Designing a minibinder against a metal ABC transporter ATPase

The target is a metal ABC transporter ATPase from Paraburkholderia phenazinium, possibly just one domain of it. The site is a face of beta strands and adjoining loops, with both hydrophobic and charged side chains. The binder has 89 residues. Every structure and binding effect here is inferred by computation, and none has been observed.

Target sequence: MGIHMQITYVGFAGSAQIESAAAVQFVRLERFGHAIAGCHLAIEALRERPALLARVSAASADAIGGMFGPRLLFDARLDLIARDGDLVPVEHCMHADPNVAVRTAFDKAERQLECGAVGARH

Starting binder: ENVVEELFEKRFKEGGRDIDVKVEKLKGGVKAIRVTGPDFHLEVPLAKGSKERSIRNAEKMAKRYYPRDKELAEFLIKKHKELIKEIFQ

Predicted complex (target, then binder):
């Protein structure tokens, strides 16, 4: 009994490392094939700039920018697909390490499924 | 491979962009519509027996996948709604 996973990258090209991490996490959901048909994972790369850099002089901005350069955050958004086709969103997860964001999203999805929080009727 | 069977495919141009539309049956027994353009795609599952829930799926997914590109999200919602309405006729 197979289920599917689709991954969409937003704001970056993705990587084989992230694909592999998601595939490992996806295995955790296969035992719930009686409740879900699959999942869709969106991963977005976001740039975050410290607000402090906006308040410093121009002469200091280059030195501070070099020490506190733009920070990347990865937002992992996971949707579970019930067997009747309804979407059941999982609380999104944001982290500087994309592998952590992905693992956390799947931790939450597994918890939802273990608690029977998917909208399938039975 | 996620796709068990391709049920339909159509290609066309809109606003100078090449658009590919597929209806597919996926692993797990769900049909989905995939709309693909040059630098975007969105695959939306169809809710069994419900045009209205299928439309809500498209609205939710377009907004979740492209939250910072409202024009693209609206385009994807429009295209998915048209196709969902055709499928459920």

At the start, binder loops lie against target Gly2 to Met5 and Arg83 to Asp86. Binder strands cross target Gln6, His40 and Ile81, and a binder helix runs past target Leu87 and Asp79. Each variant alters the binder and is compared with the parent sequence, the best design so far.

What does G28W+R53S+Y65S do to the interaction with the target?

Prediction: It loosens it greatly, leaving no reliable bound structure. In the parent, binder Gly28 makes backbone hydrogen bonds with target Gly2 and Arg83, Arg53 forms salt bridges with target Asp84 and Asp86, and Tyr65 rests on target Thr8 and Ala42. Tryptophan may crowd the loop, while the serines give up charge and surface. Any of these could be responsible.

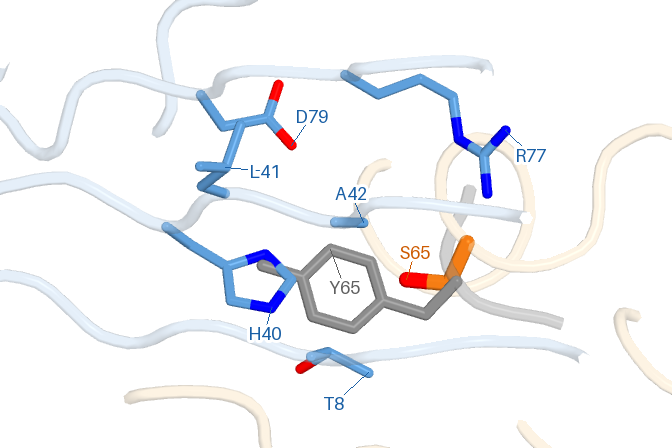
Y65S near target Thr8, His40 and Ala42, with the old side chain gray, the new one orange and target residues blue. Here and below, any dashes link polar atoms that lie close in one sampled model; the text counts only contacts that most of the models share.

Is H41D+A47P deleterious to binding?

Prediction: No, it is about neutral. Binder Asp41 keeps histidine's hydrogen bond to target Gln6 and trades packing on target Thr8 for a backbone hydrogen bond. Pro47 settles on target Gly85, which alanine only grazed, but binder Asn2 lets go of target His4 and Met5. Gains and losses may cancel, and the parent stays.

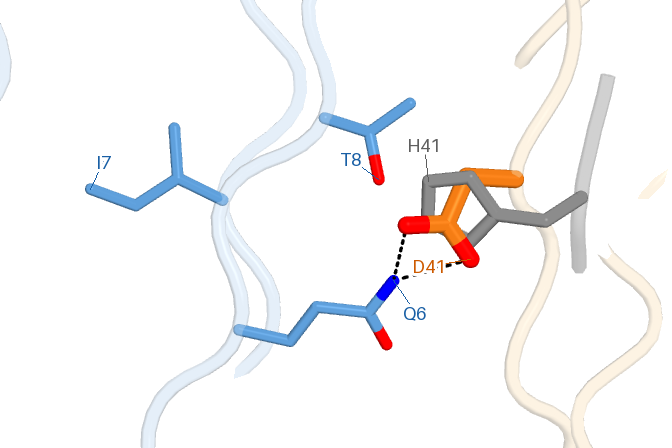
H41D beside target Gln6, Ile7 and Thr8.

Is the N2D+A47P variant worse at binding than the parent sequence?

Prediction: Yes, it is worse. Binder Asp2 touches target His4 and Met5 just as asparagine did, and Pro47 again meets target Gly85. The cost may lie elsewhere, since binder Lys27 and Gly28 lose backbone hydrogen bonds to target His4 and Gly2.

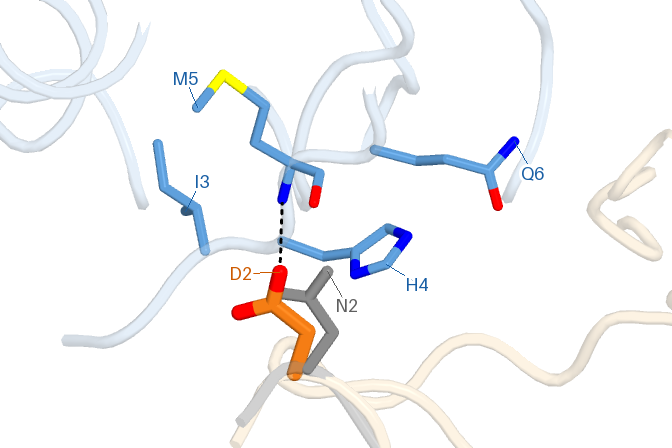
N2D beside target Ile3, His4 and Met5.

Weaker or stronger: the binder with E43Y+N57T+M61Y?

Prediction: Much weaker. Binder Tyr43 still lies on target Gln6 and His40 but lacks glutamate's backbone hydrogen bond to His40. The shorter Thr57 loses asparagine's bond to the backbone of target Gly85. Tyr61 touches target Leu87 but not His40, whereas flexible methionine reached both. The center of the interface seems to fit less well.

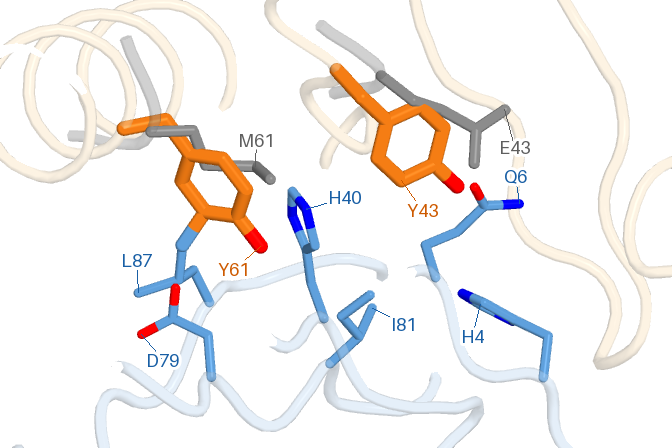
E43Y and M61Y among target Gln6, His40, Ile81 and Leu87.

Does K27M+G29N make the binder–target association less stable?

Prediction: Yes, far less stable. Binder Lys27 lay along target Ile3 and His4, with a backbone hydrogen bond to His4. Methionine shifts toward target Gly2 and loses that bond. Asn29 finds no lasting partner, and replacing glycine may strain the turn, whose Gly28 also parts from target Gly2.

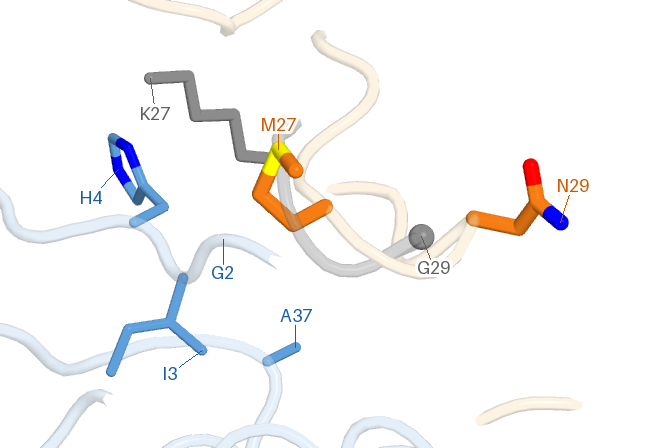
K27M and G29N near target Gly2, Ile3, His4 and Ala37.

Does K27S+R53N impair binding?

Prediction: Yes, binding is impaired. Binder Ser27 hydrogen-bonds to the backbone of target Gly2 but gives up lysine's contacts with Ile3 and His4. Short, neutral Asn53 only brushes target Asp86, so arginine's salt bridges to Asp84 and Asp86 disappear. Both losses plausibly matter.

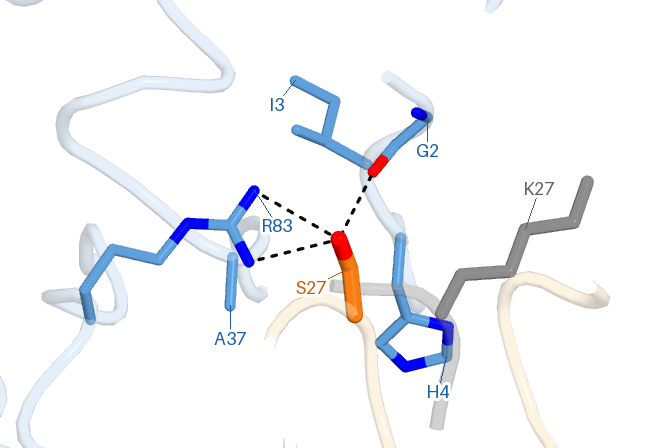
K27S near target Gly2, Ile3 and His4.

What does E43K+N57G+R68E do to the interaction?

Prediction: It loosens it severely, and no dependable complex emerges. Binder position 43, which lay on target Gln6 and His40, reverses its charge. Glycine removes the Asn57 side chain that met target Gly85 and Leu87. Glu68 replaces arginine's salt bridge to target Glu44 with likely repulsion. Their separate costs are unknown.

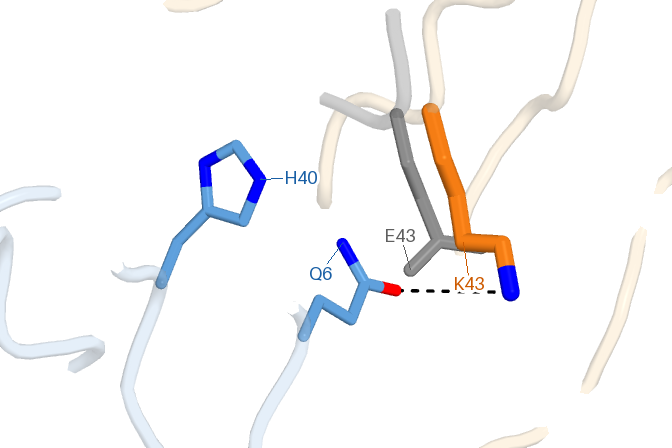
E43K beside target Gln6 and His40.

Is E43Q+N57E deleterious to binding?

Prediction: Yes, strongly deleterious. Binder Gln43 keeps the packing on target Gln6 and His40 but loses the backbone hydrogen bond. Glu57 stays on target Leu87, yet it cannot donate asparagine's hydrogen bond to Gly85, and it puts negative charge near target Asp86. That mismatch is a plausible cause, although positions 43 and 57 have so far always changed together.

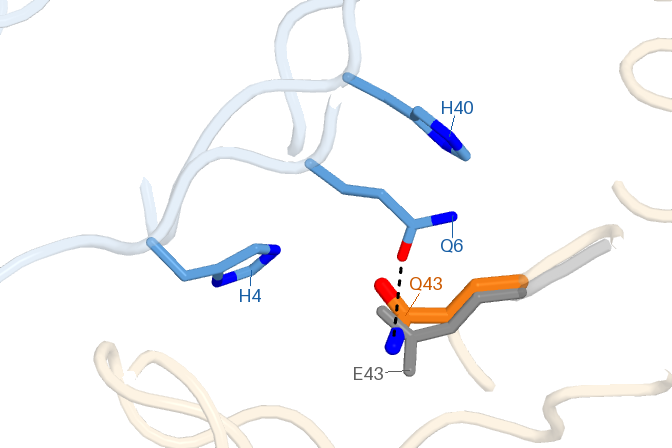
E43Q near target His4, Gln6 and His40.

Does the L26Y+A47K+Y65R variant bind worse than the parent sequence?

Prediction: Yes, it binds worse. Binder Tyr26 lies on target His4 as leucine did, and Lys47 adds salt bridges to target Asp84 and Asp86. Arg65 hydrogen-bonds to target Thr8 and Arg77 but abandons Ala42. Meanwhile binder Asn2 and Lys27 lose hydrogen bonds to target Met5 and His4. New salt bridges do not guarantee a better design.

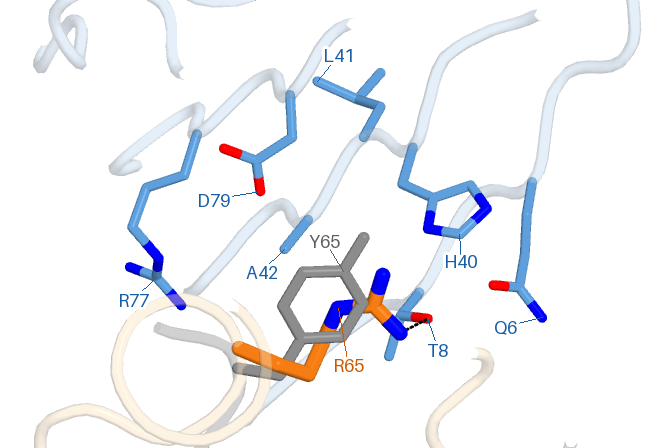
Y65R among target Thr8, His40, Ala42 and Arg77.

Weaker or stronger: the binder with L26Q+R64K+Y65W?

Prediction: Weaker by a wide margin. Binder Gln26 still touches target His4, Lys64 keeps arginine's salt bridge to target Asp79, and Trp65 extends tyrosine's packing to target His40 and Leu41. These contacts do not explain the decline.

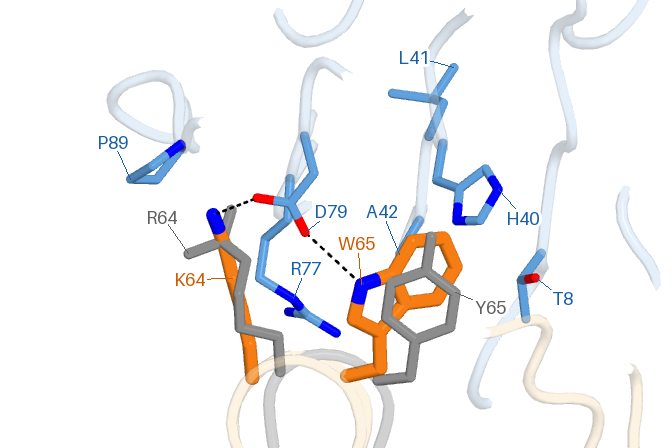
Y65W and R64K near target Thr8, His40, Ala42, Arg77 and Asp79.

Does L26F+R34S+K48E destabilize the association?

Prediction: Yes, it becomes much less stable. Binder Phe26 remains on target His4, though neighboring Lys27 loses its backbone bond there. Ser34 gives up only a faint touch on target Gln6. Glu48 keeps the backbone bond to target Asp84 but loses lysine's packing on it and the hydrogen bond to target Arg83. An acid beside Asp84 may be unwelcome.

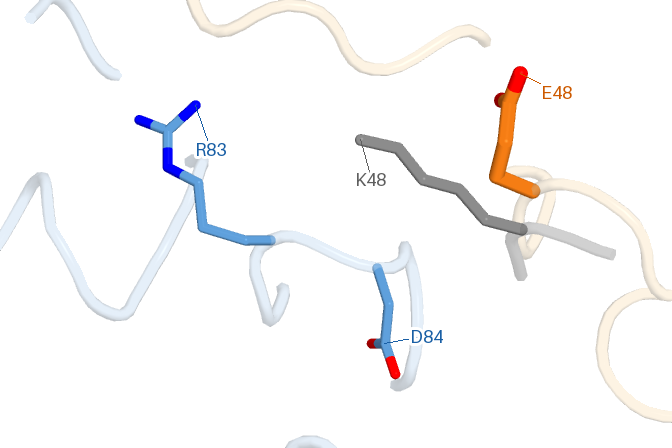
K48E beside target Arg83 and Asp84.

Does V23I+H41D+E43P impair binding?

Prediction: No, it improves binding. Binder position 23 stays away from the target, Asp41 loses histidine's bond to target Gln6 and barely reaches Thr8, and Pro43 lies on target Gln6 and His40 without glutamate's backbone bond. The contacts do not account for the gain. Proline may stiffen the strand, or isoleucine may support the fold. This variant becomes the parent sequence.

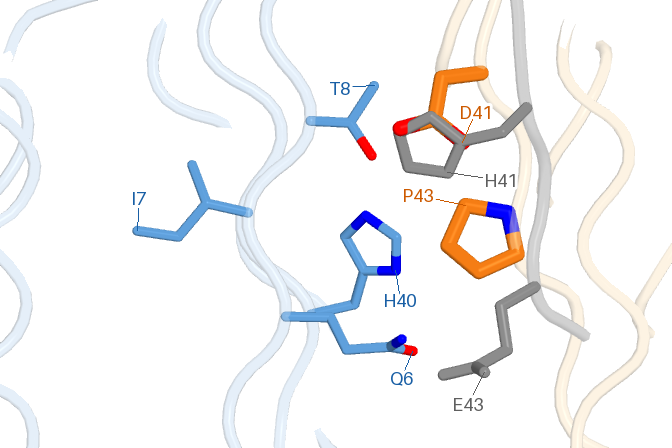
E43P and H41D near target Gln6, Thr8 and His40.

What does K27H+R53W+K60Q do to the interaction?

Prediction: It loosens it. Binder His27 keeps the backbone bond to target His4, but packs only on Ile3, where lysine spanned Gly2 to His4. Trp53 touches target Asp86 yet cannot form arginine's salt bridges. Gln60, like lysine, hardly reaches target Leu87, so the other changes are likelier causes.

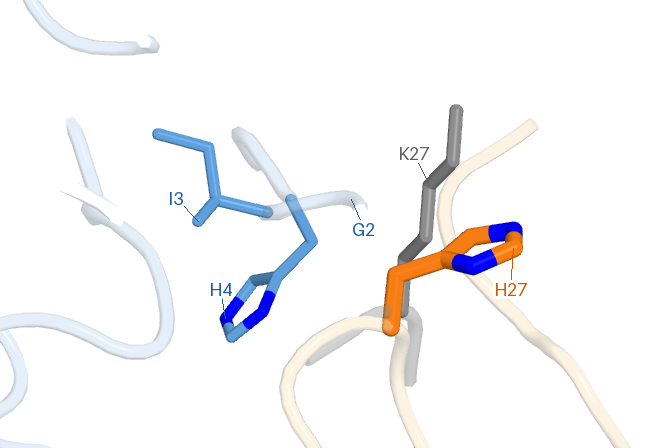
K27H beside target Gly2, Ile3 and His4.

Is N2D+K70P+K79L deleterious to binding?

Prediction: No, it is roughly neutral. Binder Asp2 retains the packing on target His4 and the hydrogen bond to the Met5 backbone, losing the packing on Met5. Binder positions 70 and 79 make no lasting target contact before or after. The parent stays.

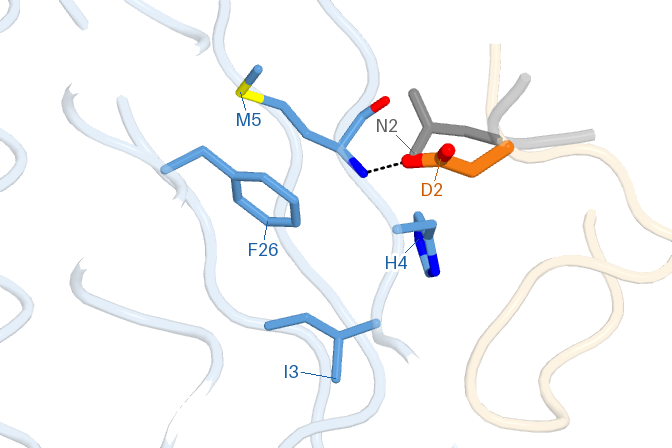
N2D near target Ile3, His4 and Met5.

Is the R34N+K48A variant a worse binder than the parent sequence?

Prediction: No, it is about equivalent, and the parent stays. Binder Asn34 loses only glancing contact with target Gln6 and Ile7. Ala48 sheds the same contacts with target Arg83 and Asp84 that glutamate did, and keeps the same backbone bond. Lysine therefore looks dispensable, and the earlier decline more likely came from the added acid or the accompanying changes.

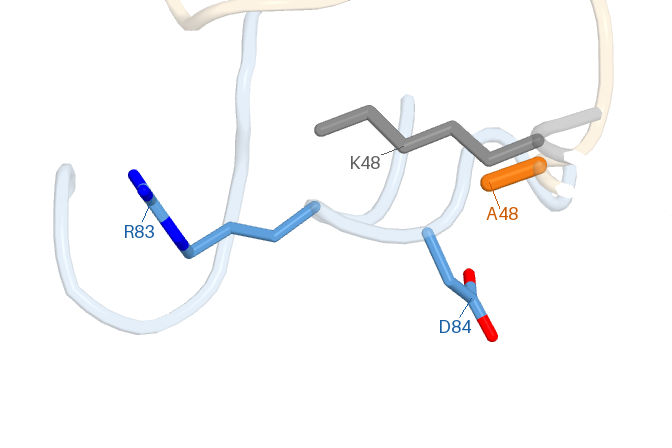
K48A beside target Arg83 and Asp84.

Weaker or stronger: the binder with V30I+R64H+R68N?

Prediction: Weaker. Binder Ile30 covers target Ala37 and Ile81 as valine did. In this parent, Arg64 forms a salt bridge with target Asp79 and reaches the backbones of target Leu78 and Val90. Histidine loses that reach and only hydrogen-bonds to Asp79. Asn68 likewise reduces a salt bridge with target Glu44 to a hydrogen bond, and leaves Leu46. Long, positive side chains seem to suit this patch better.

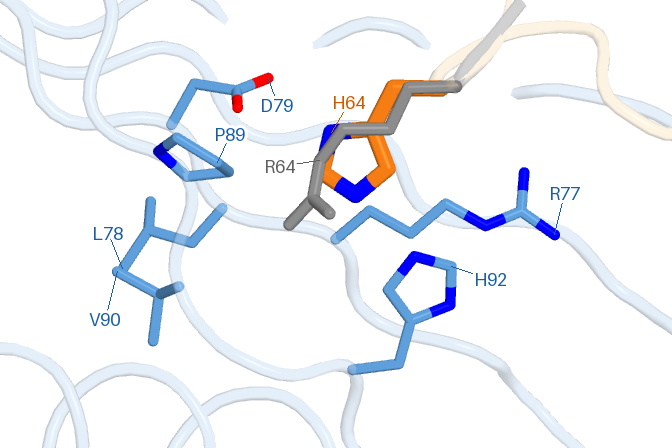
R64H among target Arg77, Leu78, Asp79 and Val90.

Does A32V+A47P make the association less stable?

Prediction: No, it becomes more stable. Binder Val32 just reaches target His40, which alanine did not, and Pro47 rests on target Gly85. Binder Lys48 releases target Arg83 and Asp84, while Arg53 gains a hydrogen bond to the Asp84 backbone. Earlier variants containing A47P brought no gain, so any benefit from it probably depends on context. Both changes enter the parent sequence.

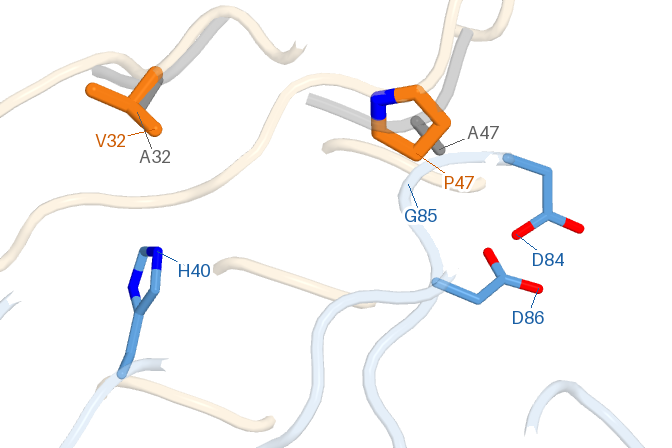
A47P and A32V near target His40, Asp84, Gly85 and Asp86.

Does N2D+V21I+E24I impair binding?

Prediction: No, it improves binding. In this parent, binder Asn2 only packs on target His4, and aspartate restores the hydrogen bond to the Met5 backbone. Binder Ile21 and Ile24 make no lasting target contact, but isoleucine favors strands and may steady the sheet. N2D has appeared before without a gain, so it cannot claim sole credit. All three changes are carried forward.

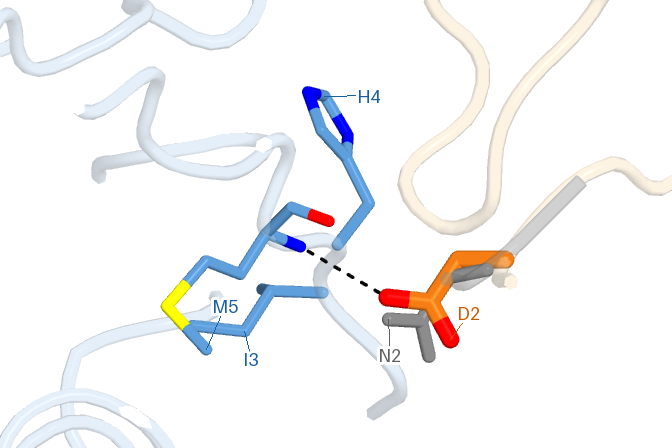
N2D beside target Ile3, His4 and Met5.

What does D2L+K27V do to the interaction?

Prediction: It loosens it. Binder Leu2 has no polar group to accept aspartate's hydrogen bond from target Met5, and it leaves His4 too. Val27 keeps the backbone bond to target His4, but its packing shifts from His4 toward Gly2. The hold on the start of the target chain appears to suffer, and the parent stays.

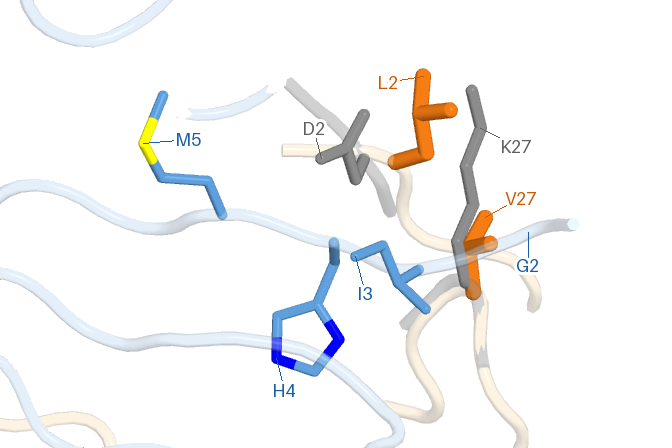
K27V and D2L along target Gly2, Ile3, His4 and Met5.

The best design overall carries N2D+V21I+V23I+E24I+A32V+H41D+E43P+A47P. It is predicted to bind far better than the starting binder, with a confidently modelled interface.

Final binder: EDVVEELFEKRFKEGGRDIDIKIIKLKGGVKVIRVTGPDFDLPVPLPKGSKERSIRNAEKMAKRYYPRDKELAEFLIKKHKELIKEIFQ

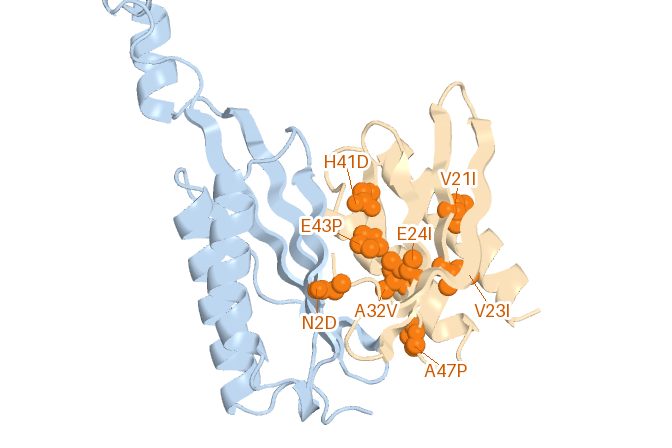
The final complex, with the target pale blue, the binder pale orange and side chains that differ from the start as orange spheres.

What, then, does this target want from a binder? Since changes always came in groups, the lessons for single positions are inferences. Against target Gly2 to Met5, the predictions favor a small hydrogen-bond acceptor at binder position 2, with Leu26, Lys27 and Gly28 preserved. Across the center they favor compact nonpolar residues: binder Val30, Pro43, Pro45 and Pro47 against target Ala37, His40, Ile81, Gly85 and Leu87. Along the helix they favor neutral, polar Asn57 at target Gly85, flexible Met61 between target His40 and Leu87, and Tyr65 over target Thr8 and Ala42.

The predictions also favor arginines facing the target's acids: binder Arg53 at Asp84 and Asp86, Arg64 at Asp79, and Arg68 at Glu44. Binder positions 34 and 48 can tolerate smaller neutral residues, and the improved variants all add valine or isoleucine to the binder's strands. The modelled outcomes argue against placing acids near the target's acids, replacing the glycines at binder positions 28 and 29, or exchanging a well-fitted side chain merely to add contacts.